# Shaping a nanobody against bacterial thioredoxin

The target is bacterial thioredoxin, a small protein that reduces disulfide bonds.

Target sequence: MSEEQMLILDDENFYNKTRSGLILVDFYADWCGPCKMLAPVLEAAAARLGSKATIAKLDIDASHKIAGSFQVTSVPTMILFKDGKEVNRLVGLRDEEAIVNFVLAAQ

Starting nanobody: QVQLQESGGGLVQPGGSLRLSCAASGSTLSDYNVGWYRQAPGKQRELVAAIFSTGSTYYADSVKGRFTISRDNAKNTVYLQMNSLKPEDTAVYYCTAVRDYSIEPYWGQGTQVTVSS

Modelled complex:
């Protein structure tokens, strides 16, 4: 049993970890209340998605290069990558069903 | 544009119960995702429970089975029923409200809960 269902991304590993597959990246900050509320929703979504997709997180205060490259100006922002390319994004809090449907629509 | 007011905190013995209220004005709380957070001295604020606009709920592991979050739309209020209280539950409790698709949380001022012999 792994506690690492949530992949941690930063400026150093972002492109290597996102180059293949379907990956939803949660851009967050520690000061962001709604981000804290989103975290358990993403854990539940990851469990439902299983091997179909990976959910990852990136701290915008720790990883300025990547956050800047994708023009993330507000949190939470969830960006969906397919084989290394951004295909869609969500800004603001969502429930589990909305996130699962958002990811699966891009299959 | 929504204002939140918490109430129901106080001093209680271990094993006791309290019900916190988060009453809203300025907007209808039923369209919001509402969370209860707590912060003990010297610790970071932690999410304790949430009730989403869909009706789904979340509880932190530390409170599962003891706390229940609920919504009364007629009173525009969200409640946190806290049972079997422990000294570790001592904290200032805050409610927050965030719409779907929003990044803008609204916060109450907090209510103190103290669990002590």
């Amino acid at each position: 049993m792994s506690e690492e269902q949530m992949l941690i991304l930063d400026d150093e590993n972002f492109y290597n970890k996102t180059r293949s597959g379907l990956i939803l990246v949660d851009f967050y900050a520690d000061w962001c209340g709604p981000c804290k509320m989103l975290a358990p929703v993403l854990e539940a979504a990851a469990a439902r998605l299983g091997s179909k997709a990976t959910i990852a997180k990136l701290d915008i205060d720790a990883s300025h290069k990547i956050a800047g490259s994708f023009q993330v100006t507000s949190v939470p922002t969830m960006i969906l990558f397919k084989d290394g390319k951004e295909v869609n994004r969500l800004v603001g809090l969502r429930d589990e069903e909305a996130i699962v449907n958002f990811v699966l629509a891009a299959q | 544009q929504v204002q939140l007011q918490e109430s129901g905190g106080g001093l209680v013995q271990p094993g006791g119960s309290l019900r916190l209220s988060c009453a809203a004005s300025g907007s209808t709380l039923s369209d919001y995702n509402v969370g209860w957070y707590r912060q003990a001295p010297g610790k970071q604020r932690e999410l304790v429970a949430a009730i989403f606009s869909t009706g789904s709920t979340y509880y932190a592991d530390s409170v599962k089975g003891r706390f229940t979050i609920s919504r009364d739309n007629a009173k525009n209020t969200v409640y946190l029923q806290m049972n079997s209280l422990k000294p570790e539950d001592t904290a200032v409790y805050y409610c927050t409200a965030v719409r779907d698709y929003s990044i803008e949380p609204y916060w109450g001022q907090g209510t103190q809960v103290t669990v002590s012999s």

The site on the target spans a helical surface (G33, P34, K36, M37, P40, V41) and loops bearing W31, S74 to P76, and G92 to D95. Numbering runs sequentially along each chain, and every change is in the binder. All structures and binding effects here are computed, not measured. Each mutant is compared with the parent, the best design so far.

## V34->W

What does tryptophan do at CDR1 position 34? The change is predicted to be damaging. Both residues only graze target M37, and binder T54 gains a hydrogen bond to target D95, so the contacts leave the setback unexplained.

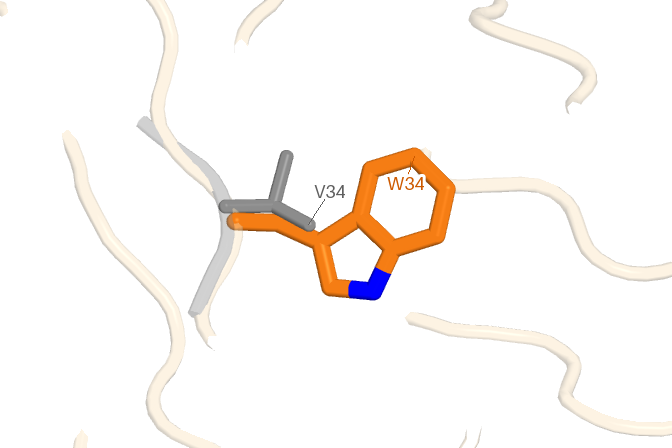
V34->W, with the old side chain gray and the new orange; target residues, blue in other close-ups, are too distant to appear. Each close-up shows one of several predicted models, with close polar atoms joined by dashes; some don't hold up in repeat predictions, and the text doesn't count them.

## V34->L, F52->H and S102->G

How do leucine in CDR1, histidine in CDR2 and glycine in CDR3 fare together? They are predicted to be severely damaging, and the mutant cannot be placed reliably. In the parent, F52 rests on target V41, while S102 shares a backbone hydrogen bond with target L93. Polar histidine may suit that greasy patch poorly, though its effect is not isolated.

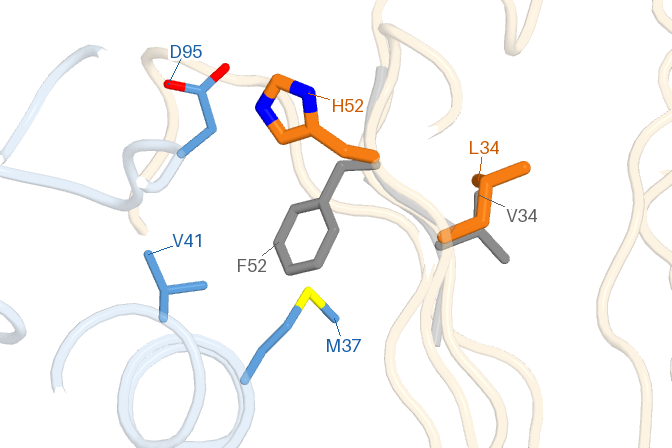
F52->H and V34->L, overlaid on the parent's pose, with target M37, V41 and D95.

## N33->S, Y101->D and P105->G

What if CDR1 takes serine while CDR3 takes aspartate and glycine? This set is predicted to be damaging. S33 only brushes target L93, G105 gives up proline's packing against target P34, and D101 has no lasting contact. Both CDR3 backbone hydrogen bonds to L93 vanish, suggesting that the smaller residues loosen the loop's hold.

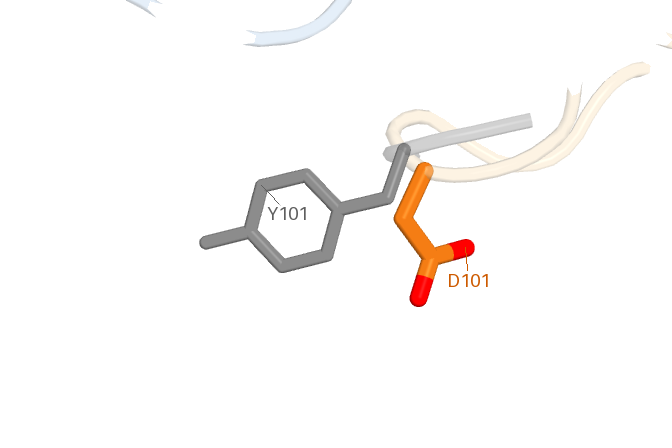
Y101->D, with the parent overlaid on the new pose and no target residue near enough to draw.

## F52->W and P105->D

How does the site receive tryptophan in CDR2 with aspartate in CDR3? The pair is predicted to be advantageous and is carried forward. Where F52 meets only target V41, W52 covers M37, P40 and V41. D105 keeps the contact with target P34, while binder D100 comes near the like-charged target D95. The broader ring on a hydrophobic helix plausibly helps, but neither change is tested alone.

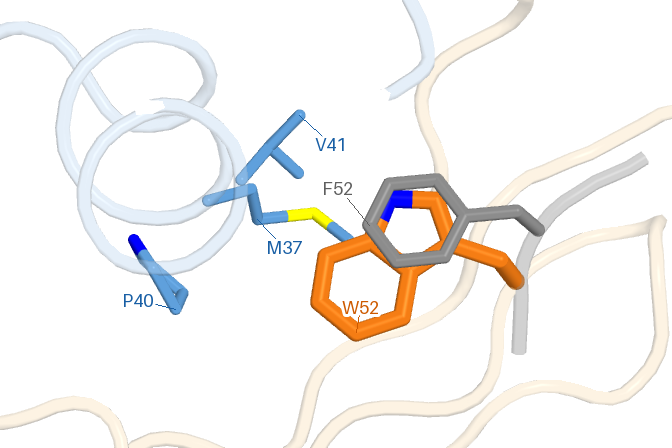
F52->W beside target M37, P40 and V41.

## A50->L and Y101->E

What follows from leucine in CDR2 and glutamate in CDR3? Together they are predicted to be strongly damaging. L50 packs against target M37, which alanine hardly reaches, and E101 keeps tyrosine's contacts with target L93 and R94. However, W52 loses M37, and binder framework Y37 moves from target G33 and K36 to M37. This rearrangement or the added charge may be responsible.

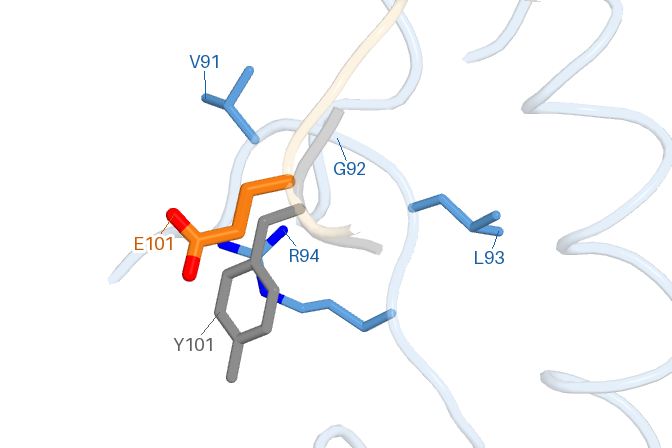
Y101->E beside target V91, G92, L93 and R94.

## V34->T and Y101->E

And if that glutamate comes with threonine in CDR1? The combination is predicted to be damaging. Contacts offer no explanation: T34 still grazes target M37, and E101 holds target L93 and R94. Every mutant with an acid at 101 falls behind, hinting that negative charge is unwelcome there.

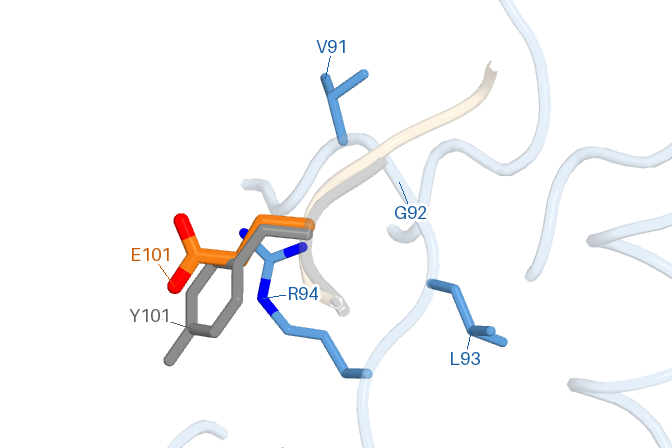
Y101->E with the target stretch from V91 to R94.

## T54->Y

What happens with tyrosine at CDR2 position 54? It is predicted to be advantageous, giving a new parent. Threonine scarcely reaches target D95, whereas the longer tyrosine lies against it and forms a hydrogen bond, a likely source of the gain. The pose also shifts: W52 trades target M37 for L93 and R94, framework L47 meets target P40, and Y37 releases target G33 and K36.

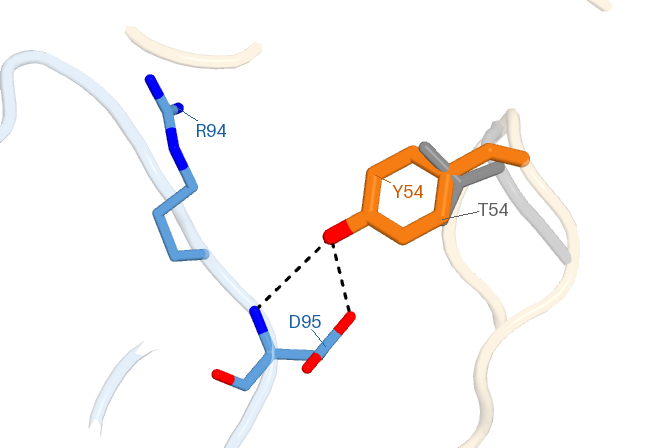
T54->Y near target R94 and D95, with the parent overlaid on the new pose.

## Y58->F and I103->S

What comes of removing a hydroxyl in CDR2 and introducing serine in CDR3? These changes are predicted to be advantageous, and both stay. F58 sits on target P40 and V41 as tyrosine does. S103 keeps the contact with target W31 and adds a backbone hydrogen bond to target G33. Perhaps the smaller side chain lets the main chain approach, although either change could contribute.

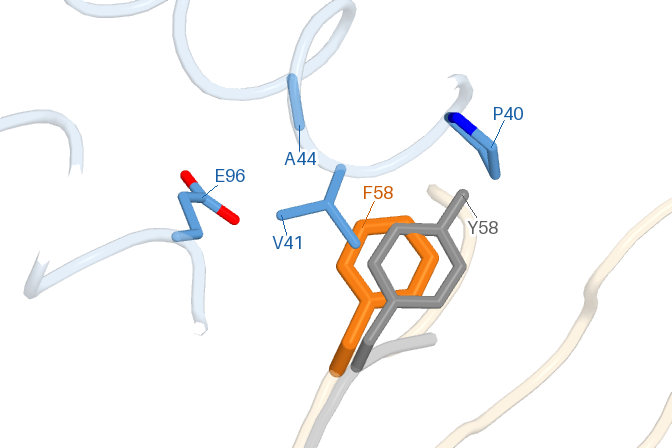
Y58->F beside target P40, V41, A44 and E96.

## A50->G, F58->L and D100->W

How do two smaller CDR2 residues combine with tryptophan in CDR3? The result is predicted to be severely damaging, with no dependable pose. The parent's F58 covers target P40 and V41, and its D100 backbone bonds to target L93. Thinner packing on the helix is one possible cause.

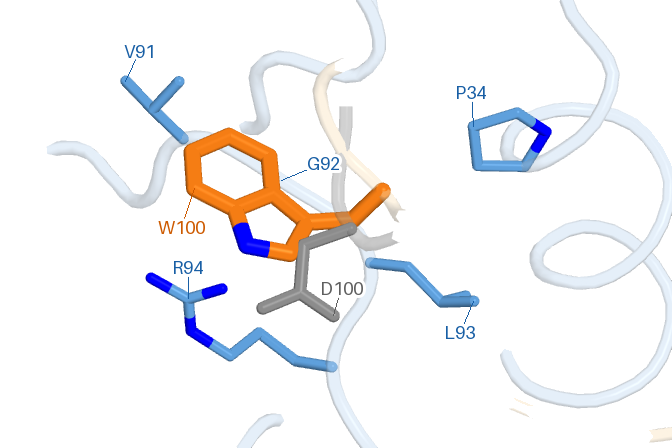
D100->W, overlaid on the parent's pose, with target P34 and V91 to R94.

## N33->L, G35->L and R99->I

What about two leucines in CDR1 and isoleucine in CDR3? They are predicted to be highly damaging, leaving the binding geometry uncertain. In the parent, N33 touches target L93, G35 skims target M37, and R99 makes only glancing contacts. Leucine may not fit in glycine's space, but the three effects cannot be separated.

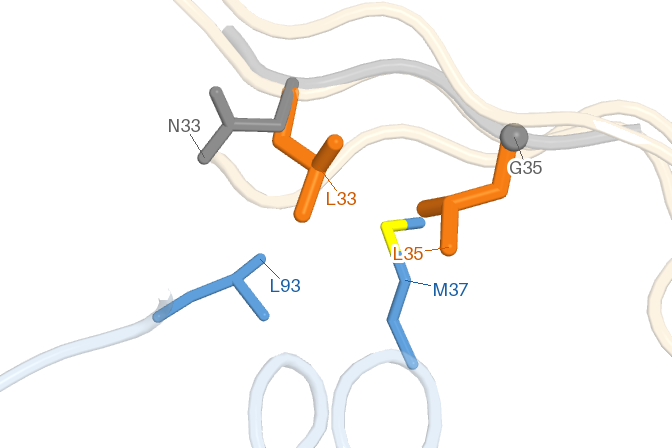
N33->L and G35->L, overlaid on the parent's pose, with target M37 and L93.

## Y54->P

How does proline serve at CDR2 position 54? This single change is predicted to be strongly damaging. Lacking tyrosine's reach and hydroxyl, proline loses both the packing and the hydrogen bond with target D95. The backbone bond from binder D100 to target L93 also goes, suggesting that Y54 steadies the wider interface.

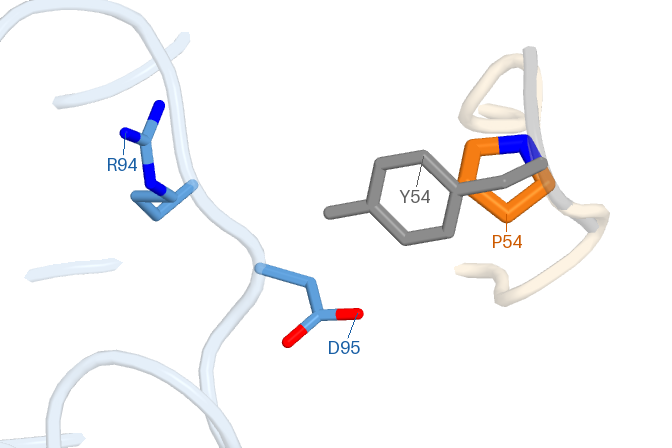
Y54->P near target R94 and D95.

## A50->L, Y101->F and S102->G

What if leucine in CDR2 joins phenylalanine and glycine in CDR3? The trio is predicted to be advantageous, and this mutant becomes the parent. Binder L50, Y37 and T96 close around target M37. The ring at 101 moves from target G92 to S74, and G102 replaces serine's faint contacts with a backbone hydrogen bond to target V75, perhaps through glycine's flexibility. W52 gains a hydrogen bond to the target L93 backbone, while D105 loses a salt bridge to target K36. Both L50 and G102 also appear in losing mutants, so context seems to matter.

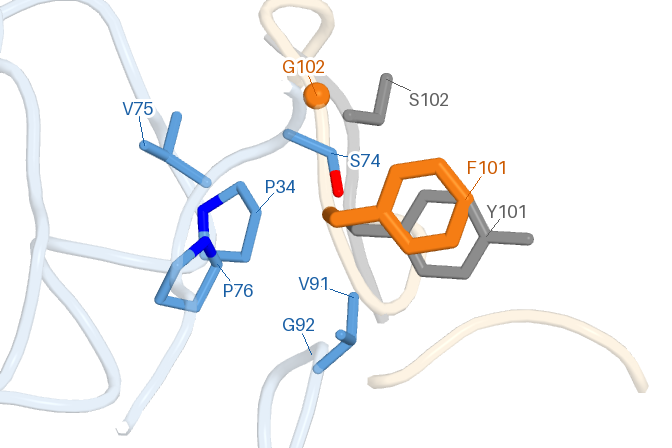
Y101->F and S102->G among target P34, S74 to P76, V91 and G92.

## D100->W

What does tryptophan do alone at CDR3 position 100? It is predicted to be damaging. W100 retains the backbone bond to target L93 and adds packing against R94, but binder Y54 loses its hydrogen bond to the target D95 backbone. That loss may outweigh the added contact.

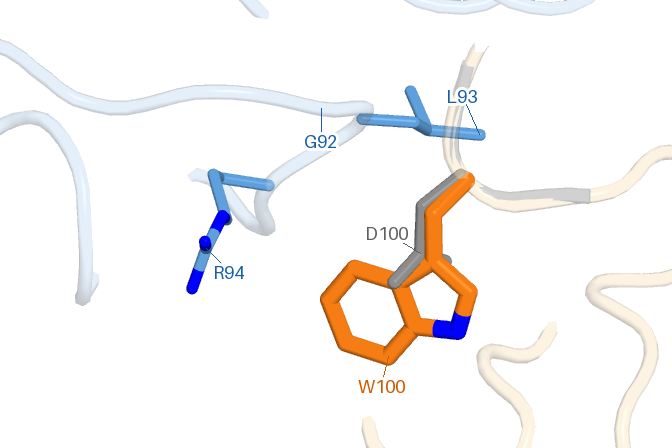
D100->W beside target G92, L93 and R94.

## G35->A and F101->Y

How does the design respond to an extra methyl in CDR1 and a hydroxyl in CDR3? The pair is predicted to be tolerated, with no clear gain, so the parent stays. A35 packs against target M37, Y101 remains on target S74, and F58 reaches target A44. Extra contacts need not bring improvement.

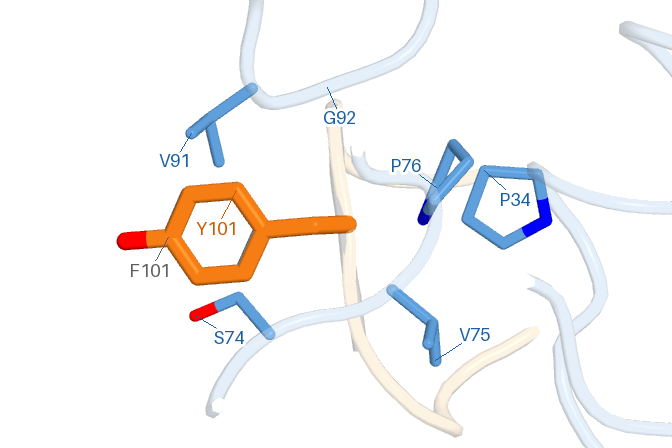
F101->Y among target P34, S74 to P76, V91 and G92.

## N33->W, S56->K and F101->M

What results from tryptophan in CDR1, lysine in CDR2 and methionine in CDR3? The set is predicted to be severely damaging. W33 spreads from target L93 onto M37, V41, R94 and D95, while W52 loses L93, possibly crowded out. K56 forfeits serine's hydrogen bond to target D95, and M101 leaves target S74 for L93 and R94.

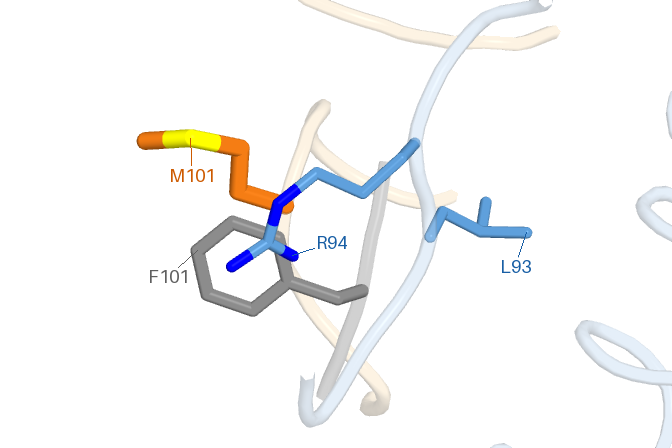
F101->M near target L93 and R94, with the parent overlaid on the new pose.

## F58->Y and F101->L

Where do tyrosine in CDR2 and leucine in CDR3 leave the design? They are predicted to be tolerated, about level with the parent, which is retained. Y58 keeps target P40 and V41, while L101 touches target V75, P76, V91 and G92 as well as S74. An aromatic ring at 101 appears dispensable.

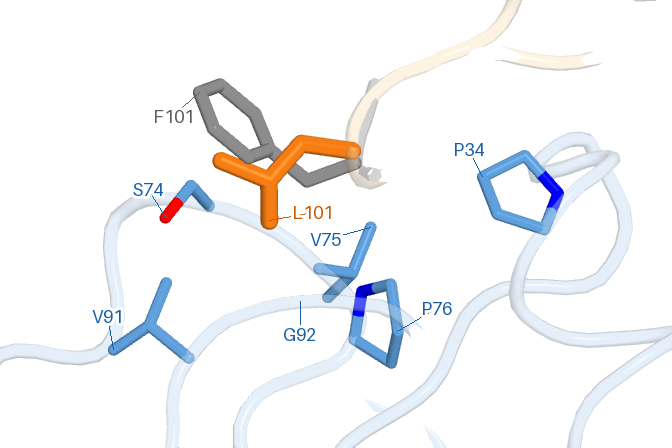
F101->L among target P34, S74 to P76, V91 and G92.

## What this target wants from a binder

The best design carries A50->L, F52->W, T54->Y, Y58->F, Y101->F, S102->G, I103->S and P105->D. It is predicted to be far better than the start, with a confidently modelled interface.

Final nanobody: QVQLQESGGGLVQPGGSLRLSCAASGSTLSDYNVGWYRQAPGKQRELVALIWSYGSTFYADSVKGRFTISRDNAKNTVYLQMNSLKPEDTAVYYCTAVRDFGSEDYWGQGTQVTVSS

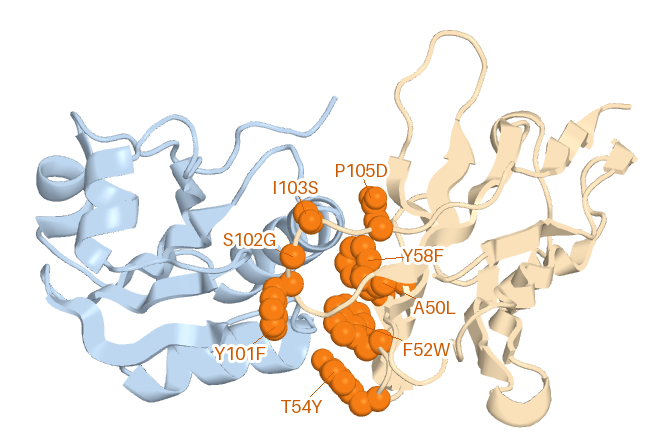
The final complex, with the target pale blue, the binder pale orange and changed side chains as orange spheres.

The predictions favor hydrophobic cover for the target's helix and neighboring loop: binder L50 on target M37, W52 across target V41 and L93, and phenylalanine or tyrosine at 58 over target P40 and V41. Target D95 is best met by hydrogen-bond donors, binder Y54 and S56, with Y54 the only gain traced to a single change.

In CDR3, the models favor backbone hydrogen bonds from D100 and G102 to target L93 and V75, a small residue at 103, and phenylalanine, tyrosine or leucine at 101. They argue against proline at 54 and tryptophan at 100. Less certainly, since these changes come in combinations, they disfavor acids at 101, lysine at 56 and bulky residues at 33 or 35.